Mutating a nanobody against a bacterial DUF3830 family protein

The starting design was a 116-residue nanobody set against a DUF3830 family protein from bacteria. All structures and binding outcomes described here came from computation, not measurement.

Target sequence: MTSADGWWFQREWSDFRRGSTHVRVRWPGGEAVARLFDEGVPRTASGFAAALPMEVPFVHVAWSGEMLMGCETYRFGATEPENAVRLVRPGDLTWDHKFGELCVAYGDAECRLPSGPNTVVVFGAVVEGLDALARFCRERRFAGVGALRFEPIGERGRRA

Starting nanobody: EVQLQASGGGLVQAGGSLRLSCAASRSVSSFFFHGWYRQAPGKQRELVASIFRHGRTAYPDSVKGRFAISRDNAENTVYLQMNSLKPEDTAVYYCNTIDGGFRTFWGQGTQVTVSS

In silico complex, binder last:
């Protein structure tokens, strides 16, 4: 262990972004890979992974920027937040436990309630193909994206 | 495959009300999403009301408290009640849906004009 001064004051603010499970995100004409934070956000990330494959109908919400919101209520077996993140990043997979809202921030986005800033659970992020996903979504901001399909990347699925 | 017919637009004075209708060619009970969008001249189309299959609704701050979306499954119709209208609400209004097959469909627009 290094000196005590290094440990008692910090984990990095983004320490929850730890995990190794990867999932595929698919849309007509493309795909991307997201990494789930199953070490830092284990219940939400594992619950999401256990629900796959999952086809999620998404809409853009004009008040949130470059963000998609799933059209159903999503719980994944989780009921409580494992983090409370205000600052989302492009590529983040988010879940608002209060409403069961599954979202994808594909670019610049803002989490809001009418009363001000909101917090959400960030449980994964797109790590490959974000530019392609963002282009697909942005081009369809006003026409609609339909659905994105989330699939496990299993050991045998990688060979298929 | 799903045809959406939007109607109910017109000219109204500021402070007035209008009710828009979006009639679907098929049962709407299985659709994941119905939305109302609007597009003013020189602006991009924006979502102003949403109703999801499970009945939850959502609105941006610019119309919250003034607009109300509702769904009548027996009539296969989604409504937008617009109250306390402002000149800024002047736009072509479009309805859209995501059907049970995850496909997106749009209705033709209906013009809403709010005079001061």
């Amino acid at each position: 262990m290094t000196s005590a001064d290094g440990w008692w004051f910090q984990r990095e603010w983004s320490d929850f972004r730890r995990g190794s499970t990867h999932v595929r995100v698919r849309w007509p004409g493309g795909e991307a890979v997201a990494r789930l934070f199953d070490e830092g956000v284990p219940r939400t990330a594992s619950g999401f992974a256990a629900a796959l494959p999952m086809e999620v109908p998404f809409v853009h919400v004009a008040w949130s920027g470059e963000m998609l919101m799933g059209c159903e209520t999503y719980r994944f077996g989780a009921t409580e937040p494992e983090n409370a993140v205000r600052l989302v990043r492009p590529g983040d997979l988010t879940w608002d436990h209060k409403f069961g809202e599954l979202c994808v921030a594909y670019g610049d986005a803002e989490c809001r309630l009418p009363s001000g800033p909101n917090t959400v659970v960030v449980f994964g992020a797109v790590v490959e193909g974000l530019d392609a996903l963002a282009r697909f979504c942005r081009e369809r901001r006003f026409a609609g994206v339909g659905a994105l399909r989330f699939e496990p990347i299993g050991e045998r699925g990688r060979r298929a | 495959e799903v045809q959406l017919q939007a109607s109910g637009g017109g000219l109204v004075q500021a402070g007035g009300s209008l009710r828009l209708s979006c009639a679907a060619s098929r049962s709407v009970s299985s659709f994941f999403f119905h939305g109302w969008y609007r597009q003013a001249p020189g602006k991009q189309r924006e979502l102003v009301a949403s109703i999801f299959r499970h009945g939850r609704t959502a609105y941006p701050d610019s119309v919250k408290g003034r607009f109300a979306i509702s769904r009548d499954n027996a009539e296969n119709t989604v409504y937008l009640q617009m109250n306390s209208l402002k000149p800024e609400d002047t736009a072509v209004y479009y309805c859209n849906t995501i059907d049970g097959g995850f496909r997106t469909f749009w209705g033709q627009g209906t013009q809403v004009t709010v005079s001061s």

With each chain numbered sequentially, the nanobody's Phe32, Phe33, Phe52, Ile98 and Phe102 covered a largely nonpolar target surface around Pro57, Val59, Met69 and Cys71. In CDR2, Arg53 and Arg56 formed salt bridges with the target's Glu72 and Glu101. Framework residues reached the target's Trp63, Phe142 and Ala143. Each candidate was made from, and compared with, the best design so far, called the working design.

When R56Y and Y59F were made together in CDR2, predicted binding went down sharply. No reliable pose emerged. Arg56 had paired with the target's Glu101, whereas Tyr59 only grazed the target's Trp63. Losing the positive charge was the likelier cause, although neither mutation was tested alone.

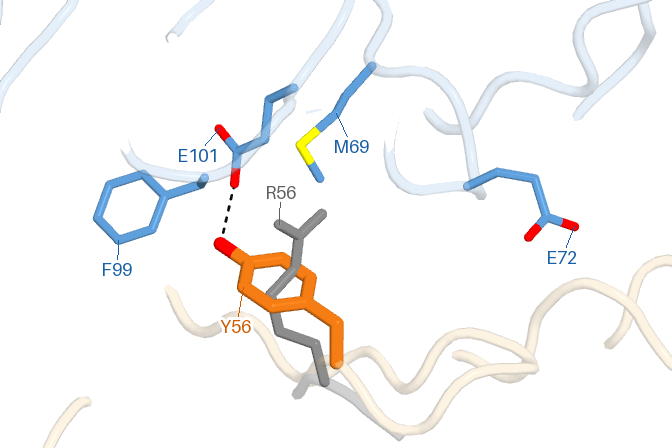
R56Y near the target's Met69, Glu72, Phe99 and Glu101, with the old side chain gray, the new one orange and target residues blue. Each close-up shows one of several predicted models, with close polar atoms joined by dashes; the text counts only contacts that most of the models share.

Against the target, the A58Q candidate was predicted to perform better than the working design. Like alanine, this CDR2 glutamine lay against the target's Trp63, but its longer, polar side chain also hydrogen-bonded to Glu101. That reach may have outweighed the loss of the nanobody's Trp106 contacts with the target's Ala143. A58Q was carried forward.

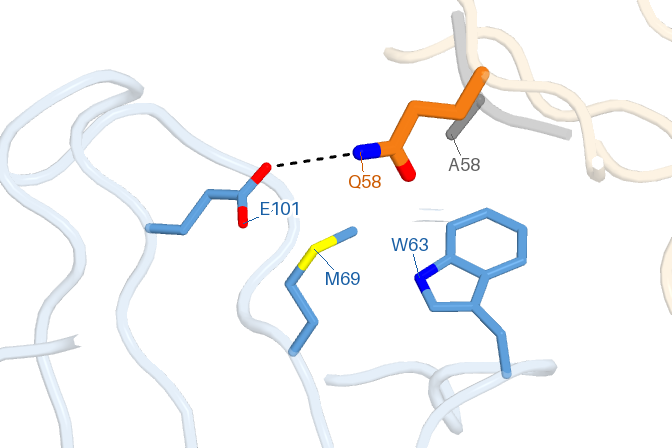
A58Q with the target's Trp63, Met69 and Glu101.

Following F32G in CDR1 and F52L in CDR2, the nanobody bound far more weakly in the model. Phe32 had covered the target's Pro57 and Glu72, but glycine, having no side chain, scarcely met the surface. Leu52 kept the target's Cys71 and lost Met69. Framework contacts with the target's Phe142 also disappeared. The pair was discarded, with the cost of each mutation unresolved.

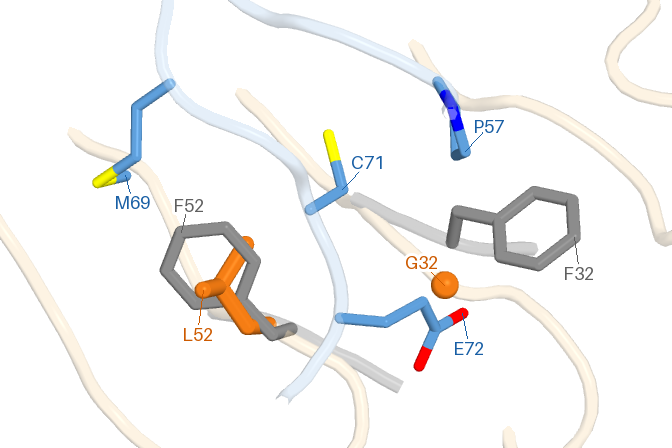
F32G and F52L with the target's Pro57, Met69, Cys71 and Glu72.

Relative to the working design, T104Q in CDR3 weakened the predicted association. Threonine had rested on the target's Ala143, whereas glutamine lay on Gly144 and hydrogen-bonded to the Val145 backbone. The pose shifted, and the nanobody's Phe102 left the target's Ala147, among other losses. The new bond apparently did not repay the rearrangement, so Thr104 stayed.

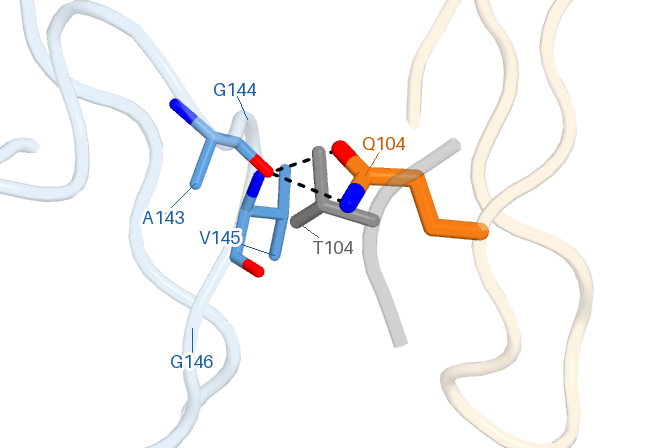
T104Q beside target residues Ala143 through Gly146.

Following F52G and F102D, computed binding was greatly reduced. The candidate had no dependable pose. Phe52 had covered the target's Met69 and Cys71, and Phe102 in CDR3 its Glu55, Pro57 and Ala147. Removing both rings probably stripped away too much packing, and aspartate may also have been repelled by Glu55.

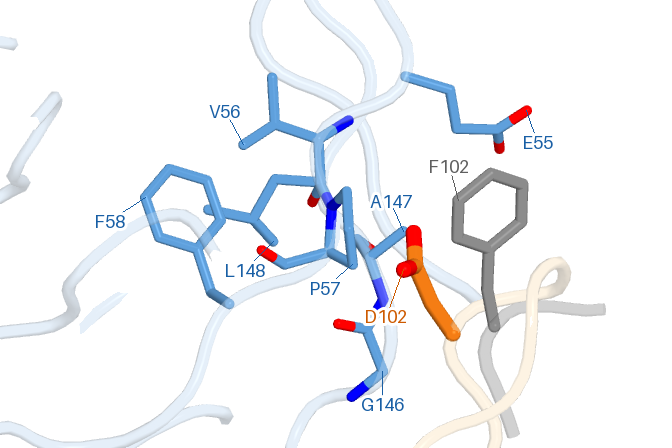
F102D, laid onto the earlier design's pose, with the target's Glu55, Pro57 and Ala147.

With F32N and H54V in place, predicted binding fell steeply. Again the model could not settle on a pose. Phe32 and the CDR2 residue His54 had both touched the target's Glu72. Asparagine offered less nonpolar surface and valine had no side-chain hydrogen-bond donor, so either could have contributed.

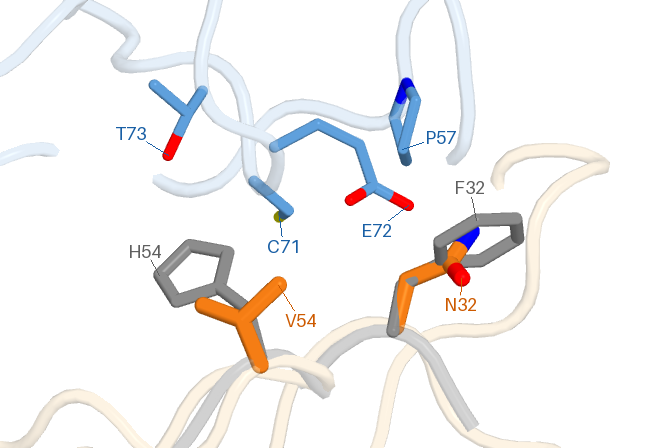
F32N and H54V, laid onto the earlier design's pose, with the target's Pro57, Cys71, Glu72 and Thr73.

The F32L candidate was predicted to perform worse than the working design. Leucine still touched the target's Glu72 but no longer Pro57. Elsewhere, the nanobody's Gln58 and Trp106 lost their hydrogen bonds to the target. In this setting, simply keeping position 32 hydrophobic did not appear sufficient to replace the ring.

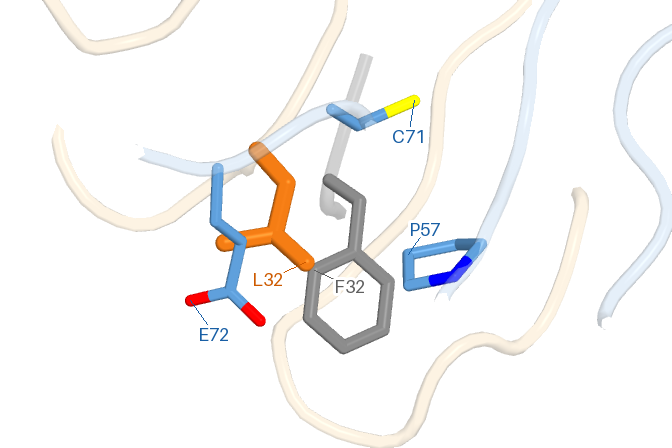
F32L with the target's Pro57, Cys71 and Glu72.

Following F33I and F102L, the nanobody was expected to bind much more weakly. No credible pose was found. Phe33 in CDR1 had lain on the target's Val59 and Cys71, and Phe102 across Glu55, Pro57 and Ala147. Both replacements were hydrophobic, which suggested that ring size or flatness mattered at one or both positions.

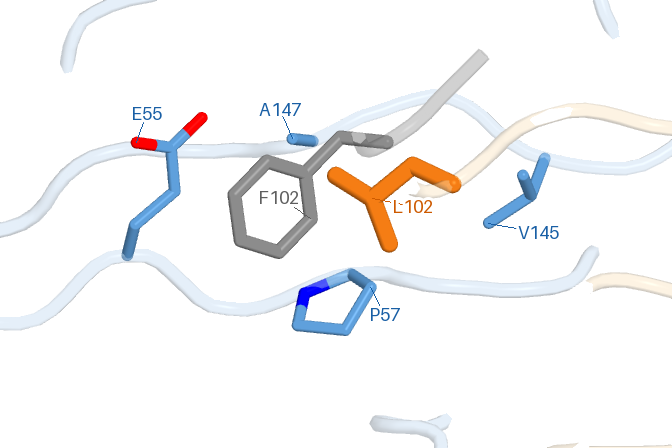
F102L with the target's Glu55, Pro57, Val145 and Ala147.

Relative to the working design, the CDR3 pair I98A and T104I greatly weakened the modelled association. The candidate could not be placed with confidence. Ile98 had touched the target's Val59, and Thr104 its Ala143. Alanine may have left a gap, or isoleucine may have crowded a site that suited the smaller, polar threonine.

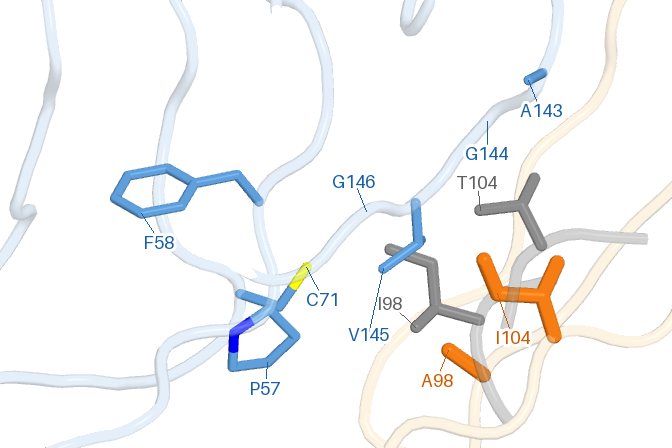
I98A and T104I with the target's Pro57, Cys71 and Ala143 through Gly146.

Following F52L and G101S, predicted binding was enhanced. Leu52 again kept only the target's Cys71, and position 101 in CDR3 made no lasting contact before or after. The pose shifted, however. The nanobody's Phe33 reached the target's Val145, Tyr37 met Gly144, and Asn96 hydrogen-bonded to the Val145 backbone. These gains seemingly outweighed the hydrogen bonds lost from the nanobody's Gln58 and Trp106. Neither mutation could be credited alone, and both were carried forward. The result also pointed toward F32G as the problem in the earlier pairing with F52L.

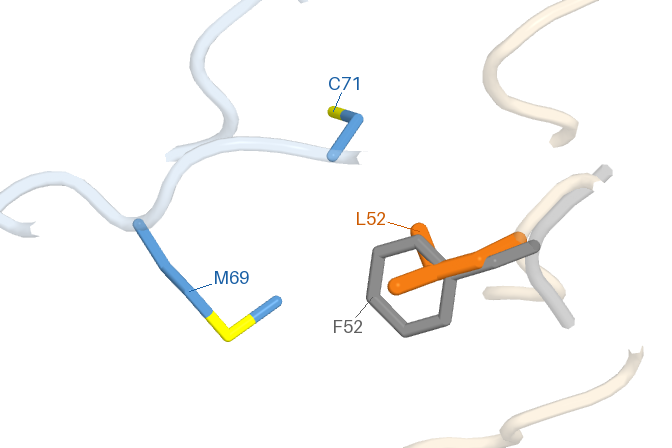
F52L with the target's Met69 and Cys71.

When F32I and T104Q were combined, predicted binding went down. Ile32 preserved the contacts with the target's Pro57 and Glu72. Gln104 kept threonine's packing, now on the target's Val145, and added hydrogen bonds to the Ala143 and Val145 backbone. Yet the nanobody's Asn96 lost its bond to Val145, and Ile98 and Phe102 lost some packing. As before, glutamine may have disturbed its CDR3 neighbors, and the pair was set aside.

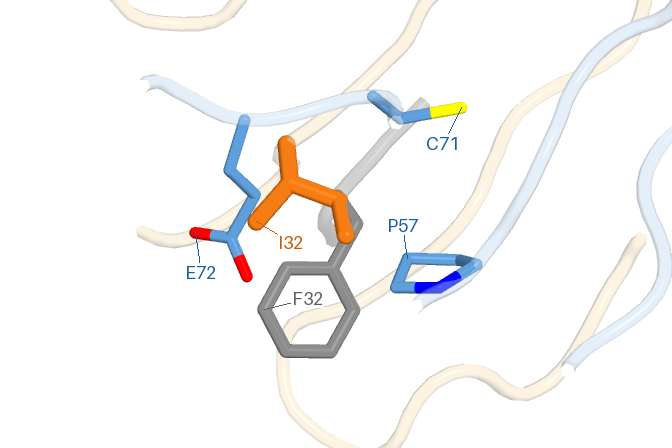
F32I with the target's Pro57, Cys71 and Glu72.

Against the target, the H54N candidate performed far worse than the working design in the model. His54 had by now formed a hydrogen bond to the target's Glu72, and asparagine bonded to Thr73 instead. The pose moved, and the recently gained contacts with the target's Gly144 and Val145 were lost, which probably accounted for much of the decline.

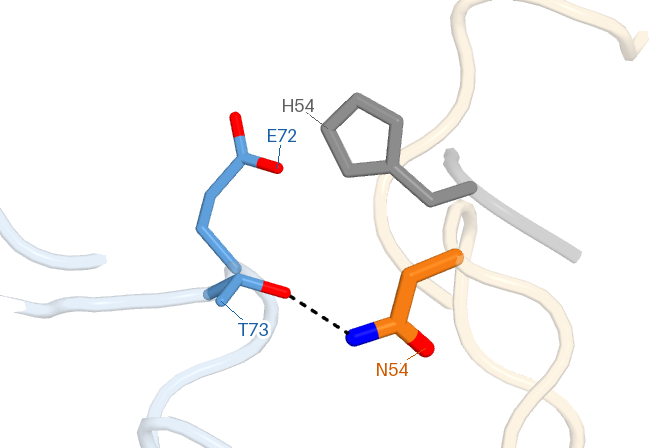
H54N with the target's Glu72 and Thr73.

Following H34M together with H54N, the nanobody was predicted to bind more strongly. Asn54 again exchanged the target's Glu72 for Thr73, but the contacts with Gly144 and Val145 survived. Since H54N alone had fared poorly, the difference lay with H34M. This CDR1 position had no persistent target contact as either residue, so methionine may have acted indirectly, by supporting the binding loops. Both mutations were kept.

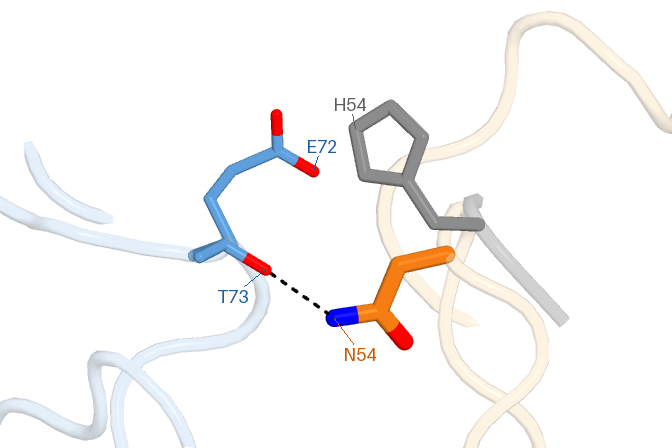
H54N with the target's Glu72 and Thr73.

Relative to the working design, F33L and R53K severely weakened the predicted association. No trustworthy pose remained. Phe33 had spanned the target's Val59, Cys71 and Val145, and Arg53 had paired with Glu72. Although the mutations preserved hydrophobicity and charge, the broad ring, arginine's wider hydrogen-bonding group, or both may have been needed.

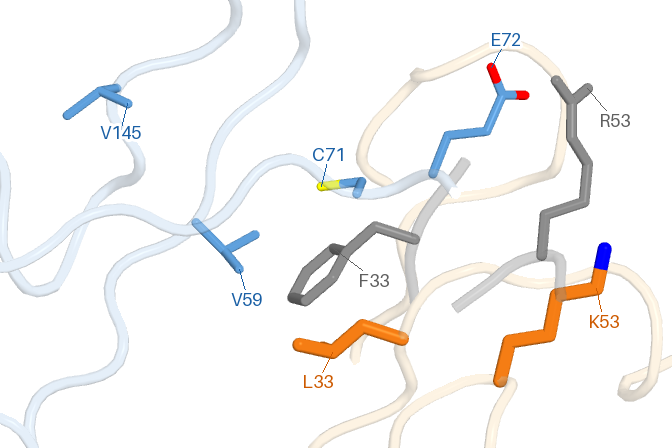
F33L and R53K with the target's Val59, Cys71, Glu72 and Val145.

Following F32T and Y59W, computed binding was enhanced. Thr32 retained the target's Glu72 and gave up Pro57, while the larger ring of Trp59 rested on the target's Trp63, which tyrosine had only brushed. The neighboring Gln58 left the target's Met69, packed against Val61 and hydrogen-bonded to the backbone of His60 and Ala62. The gains clustered around CDR2, although the two mutations were not separated. Both were retained.

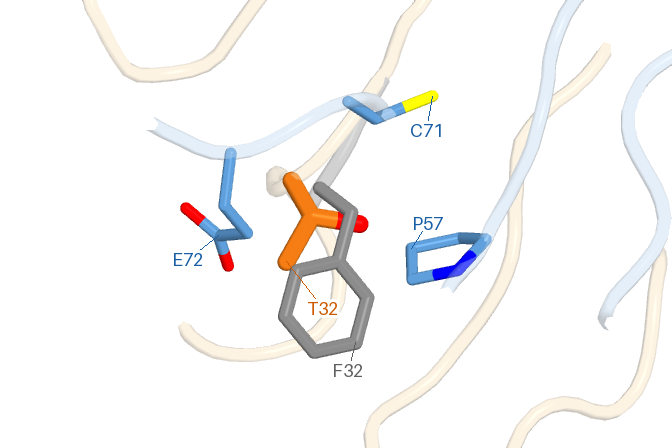
F32T with the target's Pro57, Cys71 and Glu72.

This candidate was the best overall, with a confidently modelled interface and far better predicted binding than the start. It carried F32T, H34M, F52L, H54N, A58Q, Y59W and G101S.

Final nanobody: EVQLQASGGGLVQAGGSLRLSCAASRSVSSFTFMGWYRQAPGKQRELVASILRNGRTQWPDSVKGRFAISRDNAENTVYLQMNSLKPEDTAVYYCNTIDGSFRTFWGQGTQVTVSS

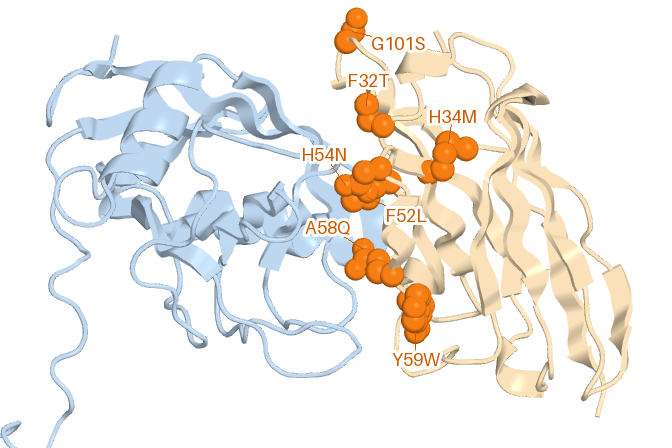
The whole final complex, with the target pale blue, the nanobody pale orange and side chains that differ from the start as orange spheres.

The predictions favored a binder with a hydrophobic core of Phe33, Leu52, Ile98 and Phe102 covering the target's Pro57, Val59, Cys71, Val145 and Ala147, flanked by Arg53 and Arg56 facing the target's Glu72 and Glu101. They also favored glutamine at binder position 58, able to hydrogen-bond to the target, with tryptophan beside it against the target's Trp63. The binder's Tyr37, Asn96, Thr104 and Trp106 held the target stretch from Ala143 to Val145.

The changes to avoid were glutamine at binder position 104, and asparagine at 54 without Met34. Replacing Phe33, Phe102, Ile98 or either arginine also fared badly, though these were tested only in pairs. Position 32 followed no simple size rule, since leucine was disfavored alone while threonine was accepted alongside Trp59. Throughout, the predictions favored a new hydrogen bond only when the rest of the interface could accommodate it.